Biochemist: A single arginine stands among the acidic and nonpolar side chains of this mostly helical site. The target is an HTH dtxR-type domain-containing protein from Bacillota, and the binder is a nanobody.

The target sequence is: MRTRESEEMYLETILLLKKKKGNVRSVDVVEELGYAKSSVSRAVNLLIQKGYVNMDRNGDLTLTASGEEKASSVFERHYYITRALIKIGADAALAEANACRIEHVVSDDMFELIKKFAACD

The nanobody starts as: EVKLVESGGGLVQPGGSLRLSCAASGFTYPSLYMGWYRQTPGKQRDLVADIYILDFIYYGDSVKGRFTISRDNTKNTVYLQMNSLKPEDTAVYYCARVYRRRLKYYQYWGQGTQVTVSS

This is the structural model for those sequences.
């Protein structure tokens, strides 16, 4: 099953790993997510087919411009949802964990309300 | 093991400046979240400023315009530049960081550094 949630999770993970290390391969994604190797391989190949990810001859993964835009949009959602959860009383780790669960599934309209709440004093 | 070490606190006159540092050791991956908090005796820790991956930044209202959060990924260090310090900024300042590994989230705290703003 390939959904917006799944694609966003992989793109977010690749972006995070690129900030951690110079070379990112599918095995690093497997280790980071704890998913089956075959599932990760299929997901990465689909993202390459969709033009979100490039893989060089050494297996190094990079995000395309469109892949980076999509991943960055997910991180913006992450930021505002985390901010909102901290505002209602969550500590940072609890907020981060639950923002990760919410950010992929919240509708655009609901996100705009969450964003306004997070920005309001 | 992961350790966070704050430094740069001290005694300073009102209107002065201090730069706090929070260096991480024991791992090489970047934090999703890095925050500075402060606590006075008998009160809860208050959020001062935080910085998220991709450099989204938040400042508490009482420090906005006076404090600047930044980071240096090559040194695995986050900074808090505190300008125009006031007596009410007196507190123990704590660094907090959140990491994700295998979809689990881990929060670490430093031991704190005292900032005293006194005439």

How should I read the comparisons?

Structural biologist: All structures and outcomes here come from computation, with nothing measured experimentally. Each round changes the nanobody and is compared with the best design so far, the reference. Numbering runs sequentially along each chain, without an antibody scheme.

Biochemist: We begin in CDR2, with phenylalanine 56 to asparagine and isoleucine 57 to threonine. What happens?

Structural biologist: Phe56 lies against target Glu76 and Tyr79, and the backbone of Ile57 hydrogen-bonds to that tyrosine. Computed binding goes down sharply, and no reliable pose emerges. Losing the aromatic cover may be responsible, though the changes aren't separated.

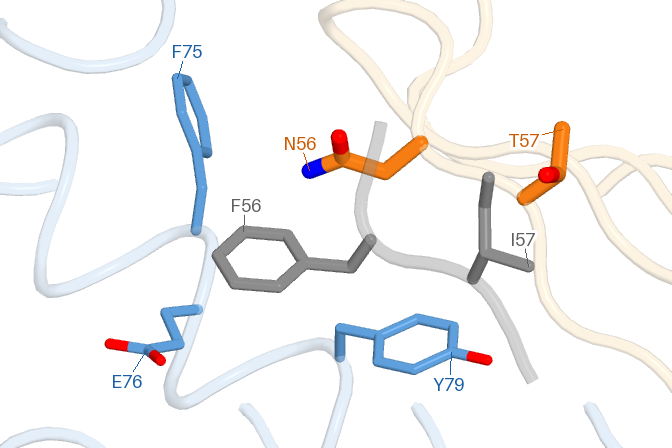
Phenylalanine 56 to asparagine and isoleucine 57 to threonine, with old side chains gray, new ones orange, and target Phe75, Glu76 and Tyr79 blue. Throughout, dashed lines are the polar contacts of just the one model drawn; the description keeps to bonds found in a majority of the models.

Biochemist: What about tyrosine 52 to phenylalanine with arginine 101 to histidine?

Structural biologist: Tyr52 in CDR2 rests on target Tyr79 and Thr82, while Arg101 in CDR3 grazes target Glu31 and Glu32. Computed binding goes up, making this the reference. Phe52 meets target Phe75 and Tyr79, and His101 hydrogen-bonds to target Glu32. Either a less polar ring among aromatics or the new bond could help.

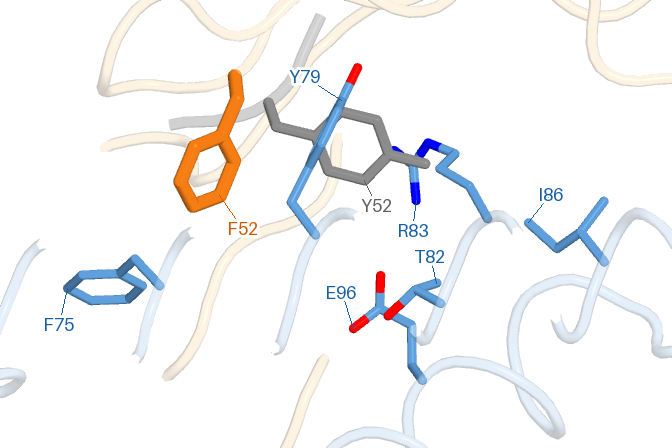
Tyrosine 52 to phenylalanine, near target Phe75, Tyr79 and Thr82.

Biochemist: And valine 98 to alanine, in CDR3?

Structural biologist: Val98 only brushes target Glu96. The variant is far less likely to bind, by the model, and has no dependable pose. So light a contact doesn't explain that; perhaps valine's shape supports the loop.

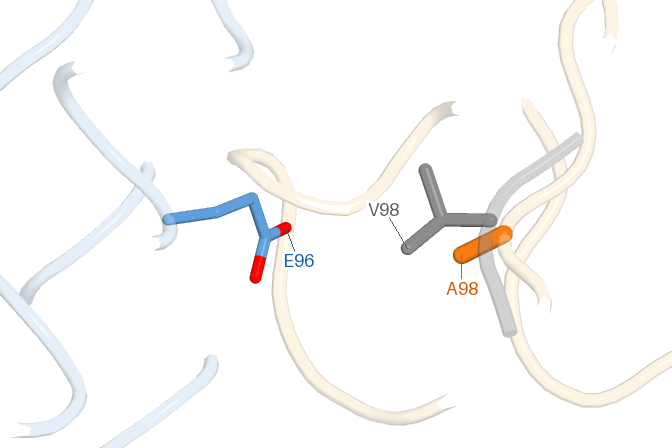
Valine 98 to alanine, laid onto the earlier design's pose beside target Glu96.

Biochemist: How does tyrosine 58 to histidine fare?

Structural biologist: Tyr58, in CDR2, touches target Tyr79 and Arg83, with a backbone hydrogen bond to the former. Computed binding rises, and the change joins the reference. His58 keeps only the arginine contact, while binder Pro30, Tyr33 and Phe52 settle against target Leu16, Ala92 and Thr82, respectively. The smaller ring may let the surrounding loops seat better.

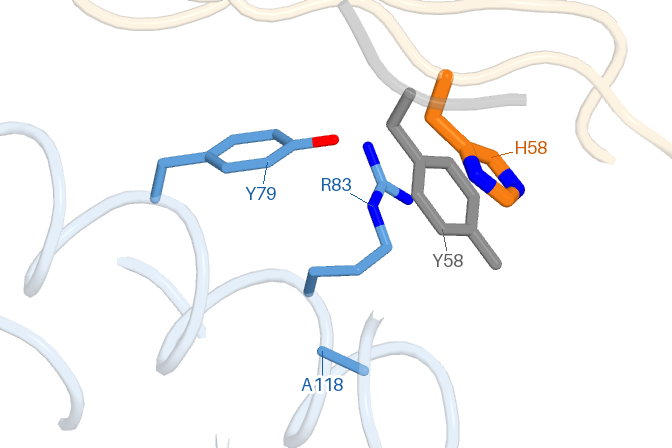
Tyrosine 58 to histidine, with target Tyr79, Arg83 and Ala118.

Biochemist: Next, isoleucine 57 to glutamate with arginine 100 to threonine?

Structural biologist: Ile57 hardly reaches target Tyr79, whereas Arg100 in CDR3 forms salt bridges with target Glu12 and Glu32 and a hydrogen bond to Thr13. Computed binding goes down. Both new residues make only glancing contact. I suspect the loss of positive charge beside those glutamates, although Glu57 could contribute.

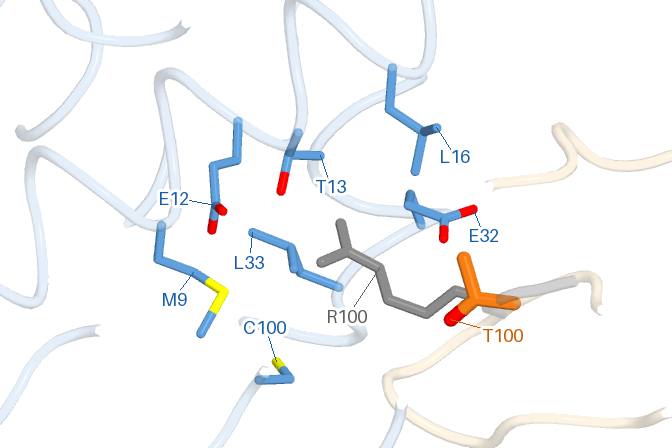
Arginine 100 to threonine, near target Glu12, Thr13, Leu16 and Glu32.

Biochemist: What does tyrosine 105 to aspartate do?

Structural biologist: This CDR3 ring lies across target Glu96, Ala97 and Cys100. The model makes the variant much less likely to bind. Asp105 hydrogen-bonds to target His78, but gives up the packing and brings negative charge toward a glutamate, probably a poor exchange.

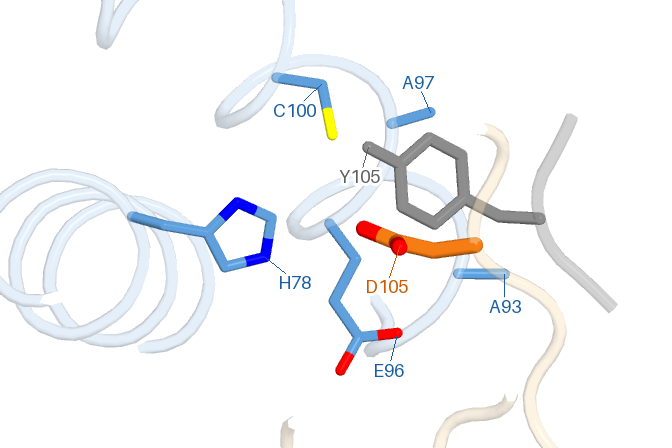
Tyrosine 105 to aspartate, among target His78, Glu96, Ala97 and Cys100.

Biochemist: And leucine 32 to threonine, in CDR1?

Structural biologist: Leu32 leans on target Leu16. Computed binding goes up, so this becomes the reference. Thr32 retains that contact and adds a hydrogen bond to target Glu96. Having both a methyl and a hydroxyl seems to suit this boundary between nonpolar and charged surface.

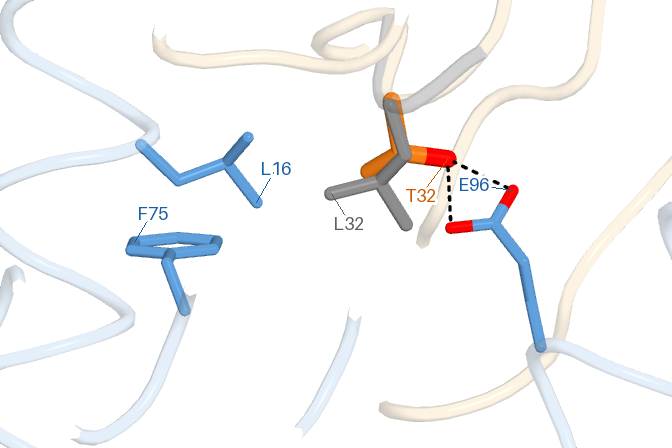
Leucine 32 to threonine, with target Leu16, Phe75 and Glu96.

Biochemist: What comes of isoleucine 53 to leucine?

Structural biologist: Ile53, in CDR2, nestles against target Leu16, Lys19 and Phe75. Computed binding is essentially unchanged, and the reference keeps isoleucine. Leucine reaches the same partners, suggesting that either branched hydrocarbon fits.

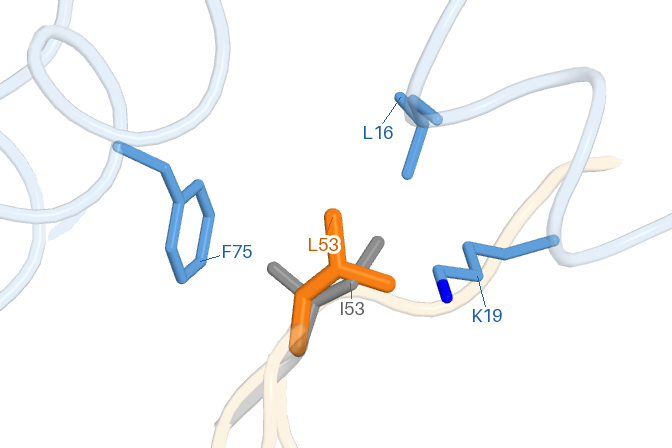
Isoleucine 53 to leucine, beside target Leu16, Lys19 and Phe75.

Biochemist: Suppose threonine 32 to leucine accompanies isoleucine 53 to leucine?

Structural biologist: Thr32 links target Leu16 and Glu96, and Ile53 has the partners just described. This pair is less likely to bind, by the model. Both leucines preserve the packing, but the hydrogen bond to target Glu96 disappears. Since Leu53 alone makes little difference, losing threonine is the likely cause.

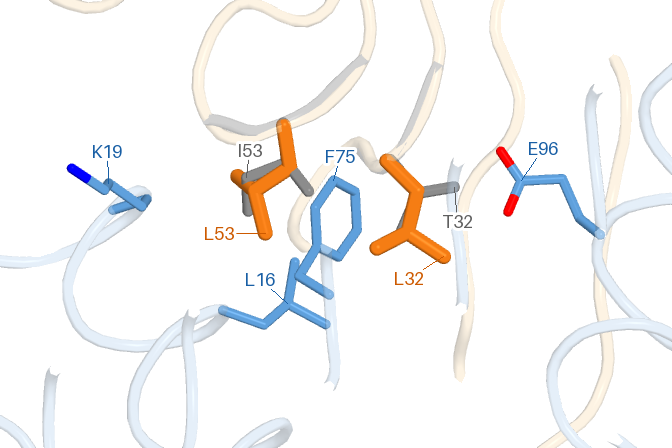
Isoleucine 53 to leucine and threonine 32 to leucine, with target Leu16, Lys19, Phe75 and Glu96.

Biochemist: How about valine 98 to tyrosine?

Structural biologist: In this reference, Val98 sits against target Ala92 and Ala93. Computed binding falls steeply. Tyr98 touches target Ala93 and Glu96, while binder Tyr33 and Phe52 lose their contacts with target Ala92 and Glu96, respectively. With alanine also disfavored, the position appears to need something of valine's size.

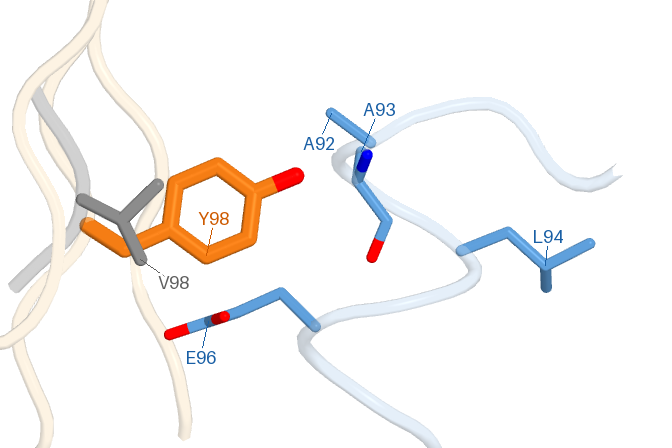
Valine 98 to tyrosine, near target Ala92, Ala93 and Glu96.

Biochemist: What follows from aspartate 50 to asparagine?

Structural biologist: Asp50, in CDR2, makes a salt bridge with target Arg83, the site's lone arginine. Computed binding drops. Asn50 finds no lasting contact, although binder His58 gains a hydrogen bond to the arginine. Asparagine is nearly the same size, so the missing charge probably matters.

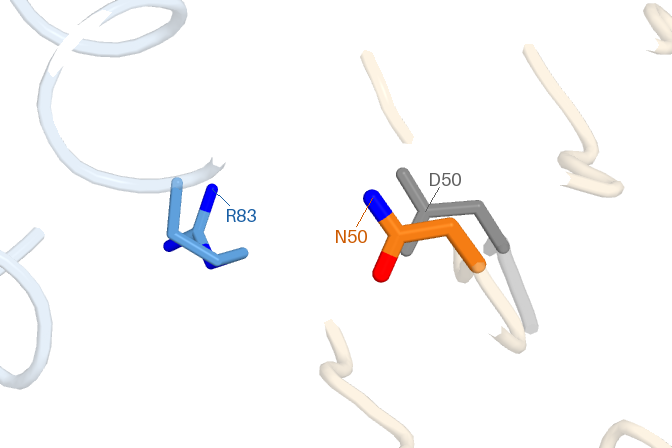
Aspartate 50 to asparagine, beside target Arg83.

Biochemist: And proline 30 to serine?

Structural biologist: Pro30, in CDR1, touches target Leu16, Leu17, Lys20 and Glu32. The variant is about as likely to bind, by the model, and the reference stands. Ser30 retains only the Leu16 contact, so the others may contribute little.

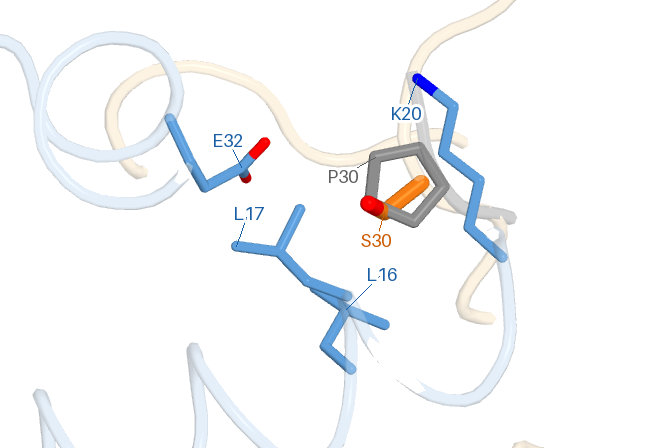
Proline 30 to serine, with target Leu16, Leu17, Lys20 and Glu32.

Biochemist: This round pairs tyrosine 29 to tryptophan with phenylalanine 52 to tyrosine. What is predicted?

Structural biologist: Tyr29 in CDR1 skims target Lys20, and Phe52 contacts target Tyr79, Thr82 and Glu96. Computed binding holds roughly level, so neither change is kept. Trp29 remains peripheral, while Tyr52 trades the glutamate contact for packing and a hydrogen bond with target Arg83. Either ring seems acceptable at 52, which cautions against crediting phenylalanine alone for the earlier gain.

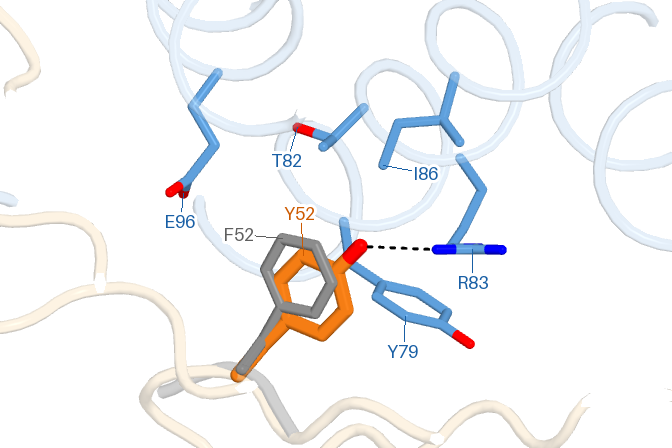
Phenylalanine 52 to tyrosine, among target Tyr79, Thr82, Arg83 and Glu96.

Biochemist: What of aspartate 50 to tyrosine plus glutamine 107 to tyrosine?

Structural biologist: Asp50 pairs with target Arg83, and Gln107 in CDR3 rests on target Ala93, hydrogen-bonding to its backbone. There is a large fall in computed binding, with no convincing pose. Removing the salt bridge probably contributes, and either bulky ring might add crowding.

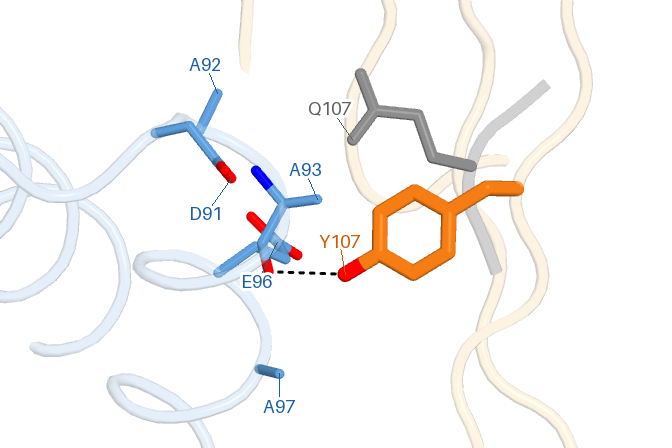
Glutamine 107 to tyrosine, near target Asp91, Ala92 and Ala93.

Biochemist: And tyrosine 105 to leucine?

Structural biologist: Tyr105 now spans target His78, Ala93, Glu96, Ala97 and Cys100. Computed binding goes down a long way. Leu105 reaches only Glu96 and Ala97 of that patch, and binder Arg100 loses its hold on target Thr13, Leu16 and Glu32. Together with the aspartate result, this suggests that the ring's breadth is needed.

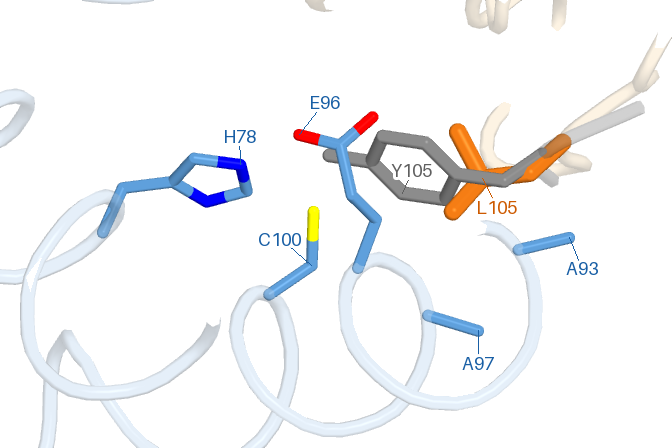
Tyrosine 105 to leucine, with target His78, Ala93, Glu96, Ala97 and Cys100.

Biochemist: Where does leucine 103 to glycine lead?

Structural biologist: Leu103, in CDR3, covers target Met9 and Leu33. By the model, the variant is less likely to bind. Glycine makes no consistent contact, and neighboring binder Arg102 loses its contact with target Gly34 and its bond to the backbone of Glu31. Lost hydrophobic packing and a looser loop are both plausible reasons.

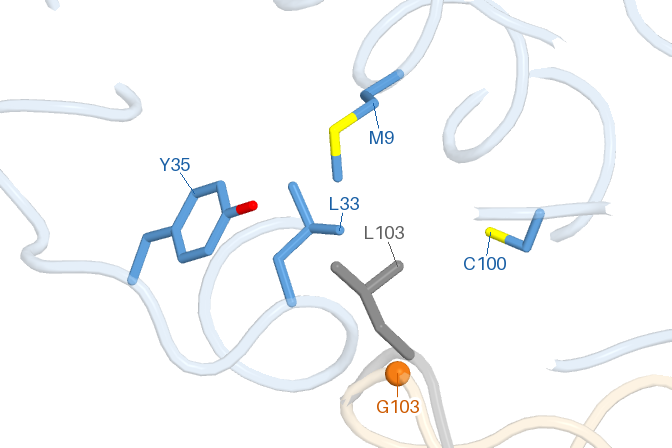
Leucine 103 to glycine, near target Met9, Leu33 and Tyr35.

Biochemist: What about phenylalanine 52 to tryptophan with arginine 100 to leucine?

Structural biologist: Phe52 lies against target Tyr79, Thr82 and Glu96, while Arg100 engages target Glu12, Thr13, Leu16 and Glu32. Computed binding drops sharply. Trp52 shifts to target Phe75, His78 and Tyr79. Leu100 touches target Glu12 and Leu16 but cannot form salt bridges. Lost charge is again a suspect, though the larger ring may share the blame.

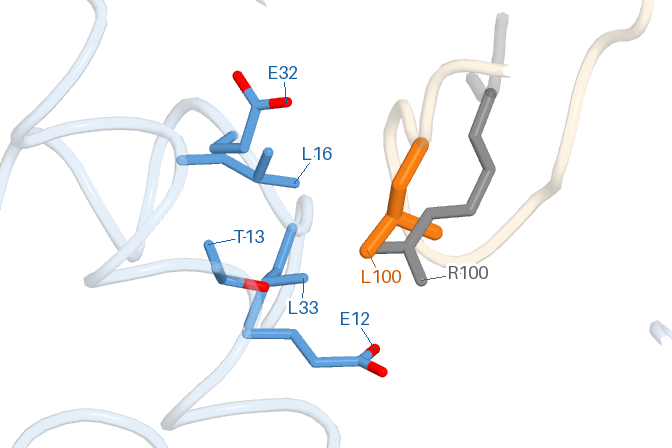
Arginine 100 to leucine, among target Glu12, Thr13, Leu16 and Glu32.

Biochemist: How does aspartate 50 to arginine turn out?

Structural biologist: Asp50 has its salt bridge to target Arg83. The variant is far less likely to bind, by the model, and cannot be placed with confidence. A long positive side chain facing another arginine probably brings repulsion and crowding.

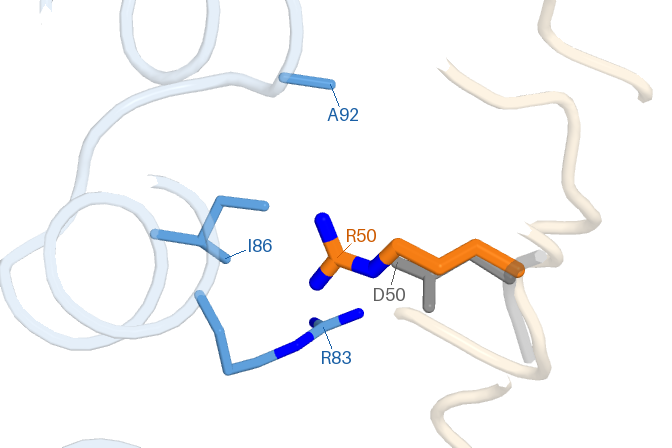
Aspartate 50 to arginine, laid onto the earlier design's pose near target Arg83, Ile86 and Ala92.

Biochemist: And isoleucine 53 to proline with histidine 58 to tyrosine?

Structural biologist: Ile53 contacts target Leu16, Lys19 and Phe75, and His58 rests on target Arg83. Computed binding goes down markedly. Pro53 loses the lysine contact, and binder Thr32 loses its bond to target Glu96, even as Tyr58 adds contacts with target Tyr79, Tyr80 and the backbone of Ala118. Proline may distort CDR2, but the pair also undoes an earlier gain at 58.

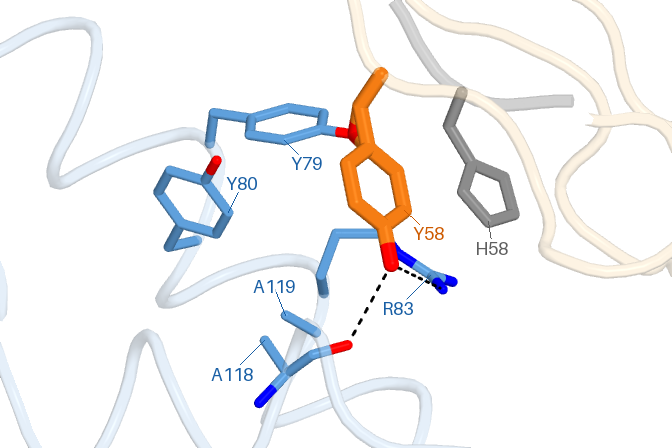
Histidine 58 to tyrosine, with target Tyr79, Tyr80, Arg83 and Ala118.

Biochemist: Which design comes out best overall?

Structural biologist: The one carrying leucine 32 to threonine, tyrosine 52 to phenylalanine, tyrosine 58 to histidine and arginine 101 to histidine. Its computed binding is far above the starting design's, and its interface is predicted with confidence.

Its sequence is: EVKLVESGGGLVQPGGSLRLSCAASGFTYPSTYMGWYRQTPGKQRDLVADIFILDFIHYGDSVKGRFTISRDNTKNTVYLQMNSLKPEDTAVYYCARVYRHRLKYYQYWGQGTQVTVSS

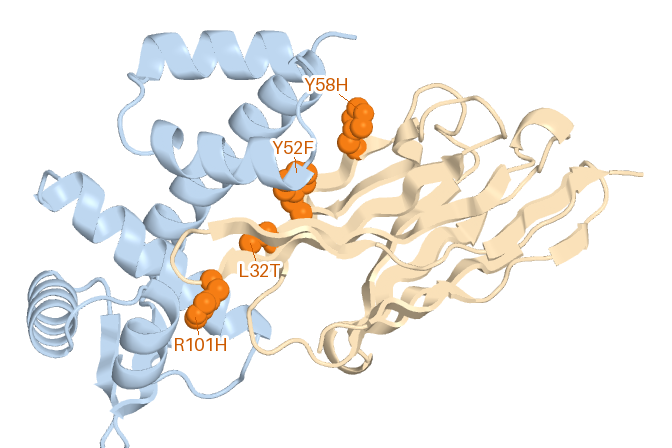
The whole final complex, with the target pale blue, the binder pale orange and side chains that differ from the start as orange spheres.

Biochemist: So what does this target want from a binder?

Structural biologist: The predictions favor matching its charges, with binder Asp50 opposite target Arg83 and probably binder Arg100 between target Glu12 and Glu32, though the latter evidence comes from paired changes. In CDR3 they favor a broad aromatic ring at 105, a valine-sized residue at 98 and a hydrophobic side chain at 103. Elsewhere on the binder they prefer threonine at 32, joining target Leu16 and Glu96, and histidine over tyrosine at 58.

The target surface around Phe75 and Tyr79 appears to suit a branched hydrocarbon at binder position 53, phenylalanine or tyrosine at 52, and probably an aromatic at 56. Binder positions 29 and 30 look tolerant, and the separate value of His101 is unresolved. The predictions argue against neutralizing or reversing the charge at 50, shrinking or enlarging 98, stripping the side chain from 103, and giving up the ring at 105.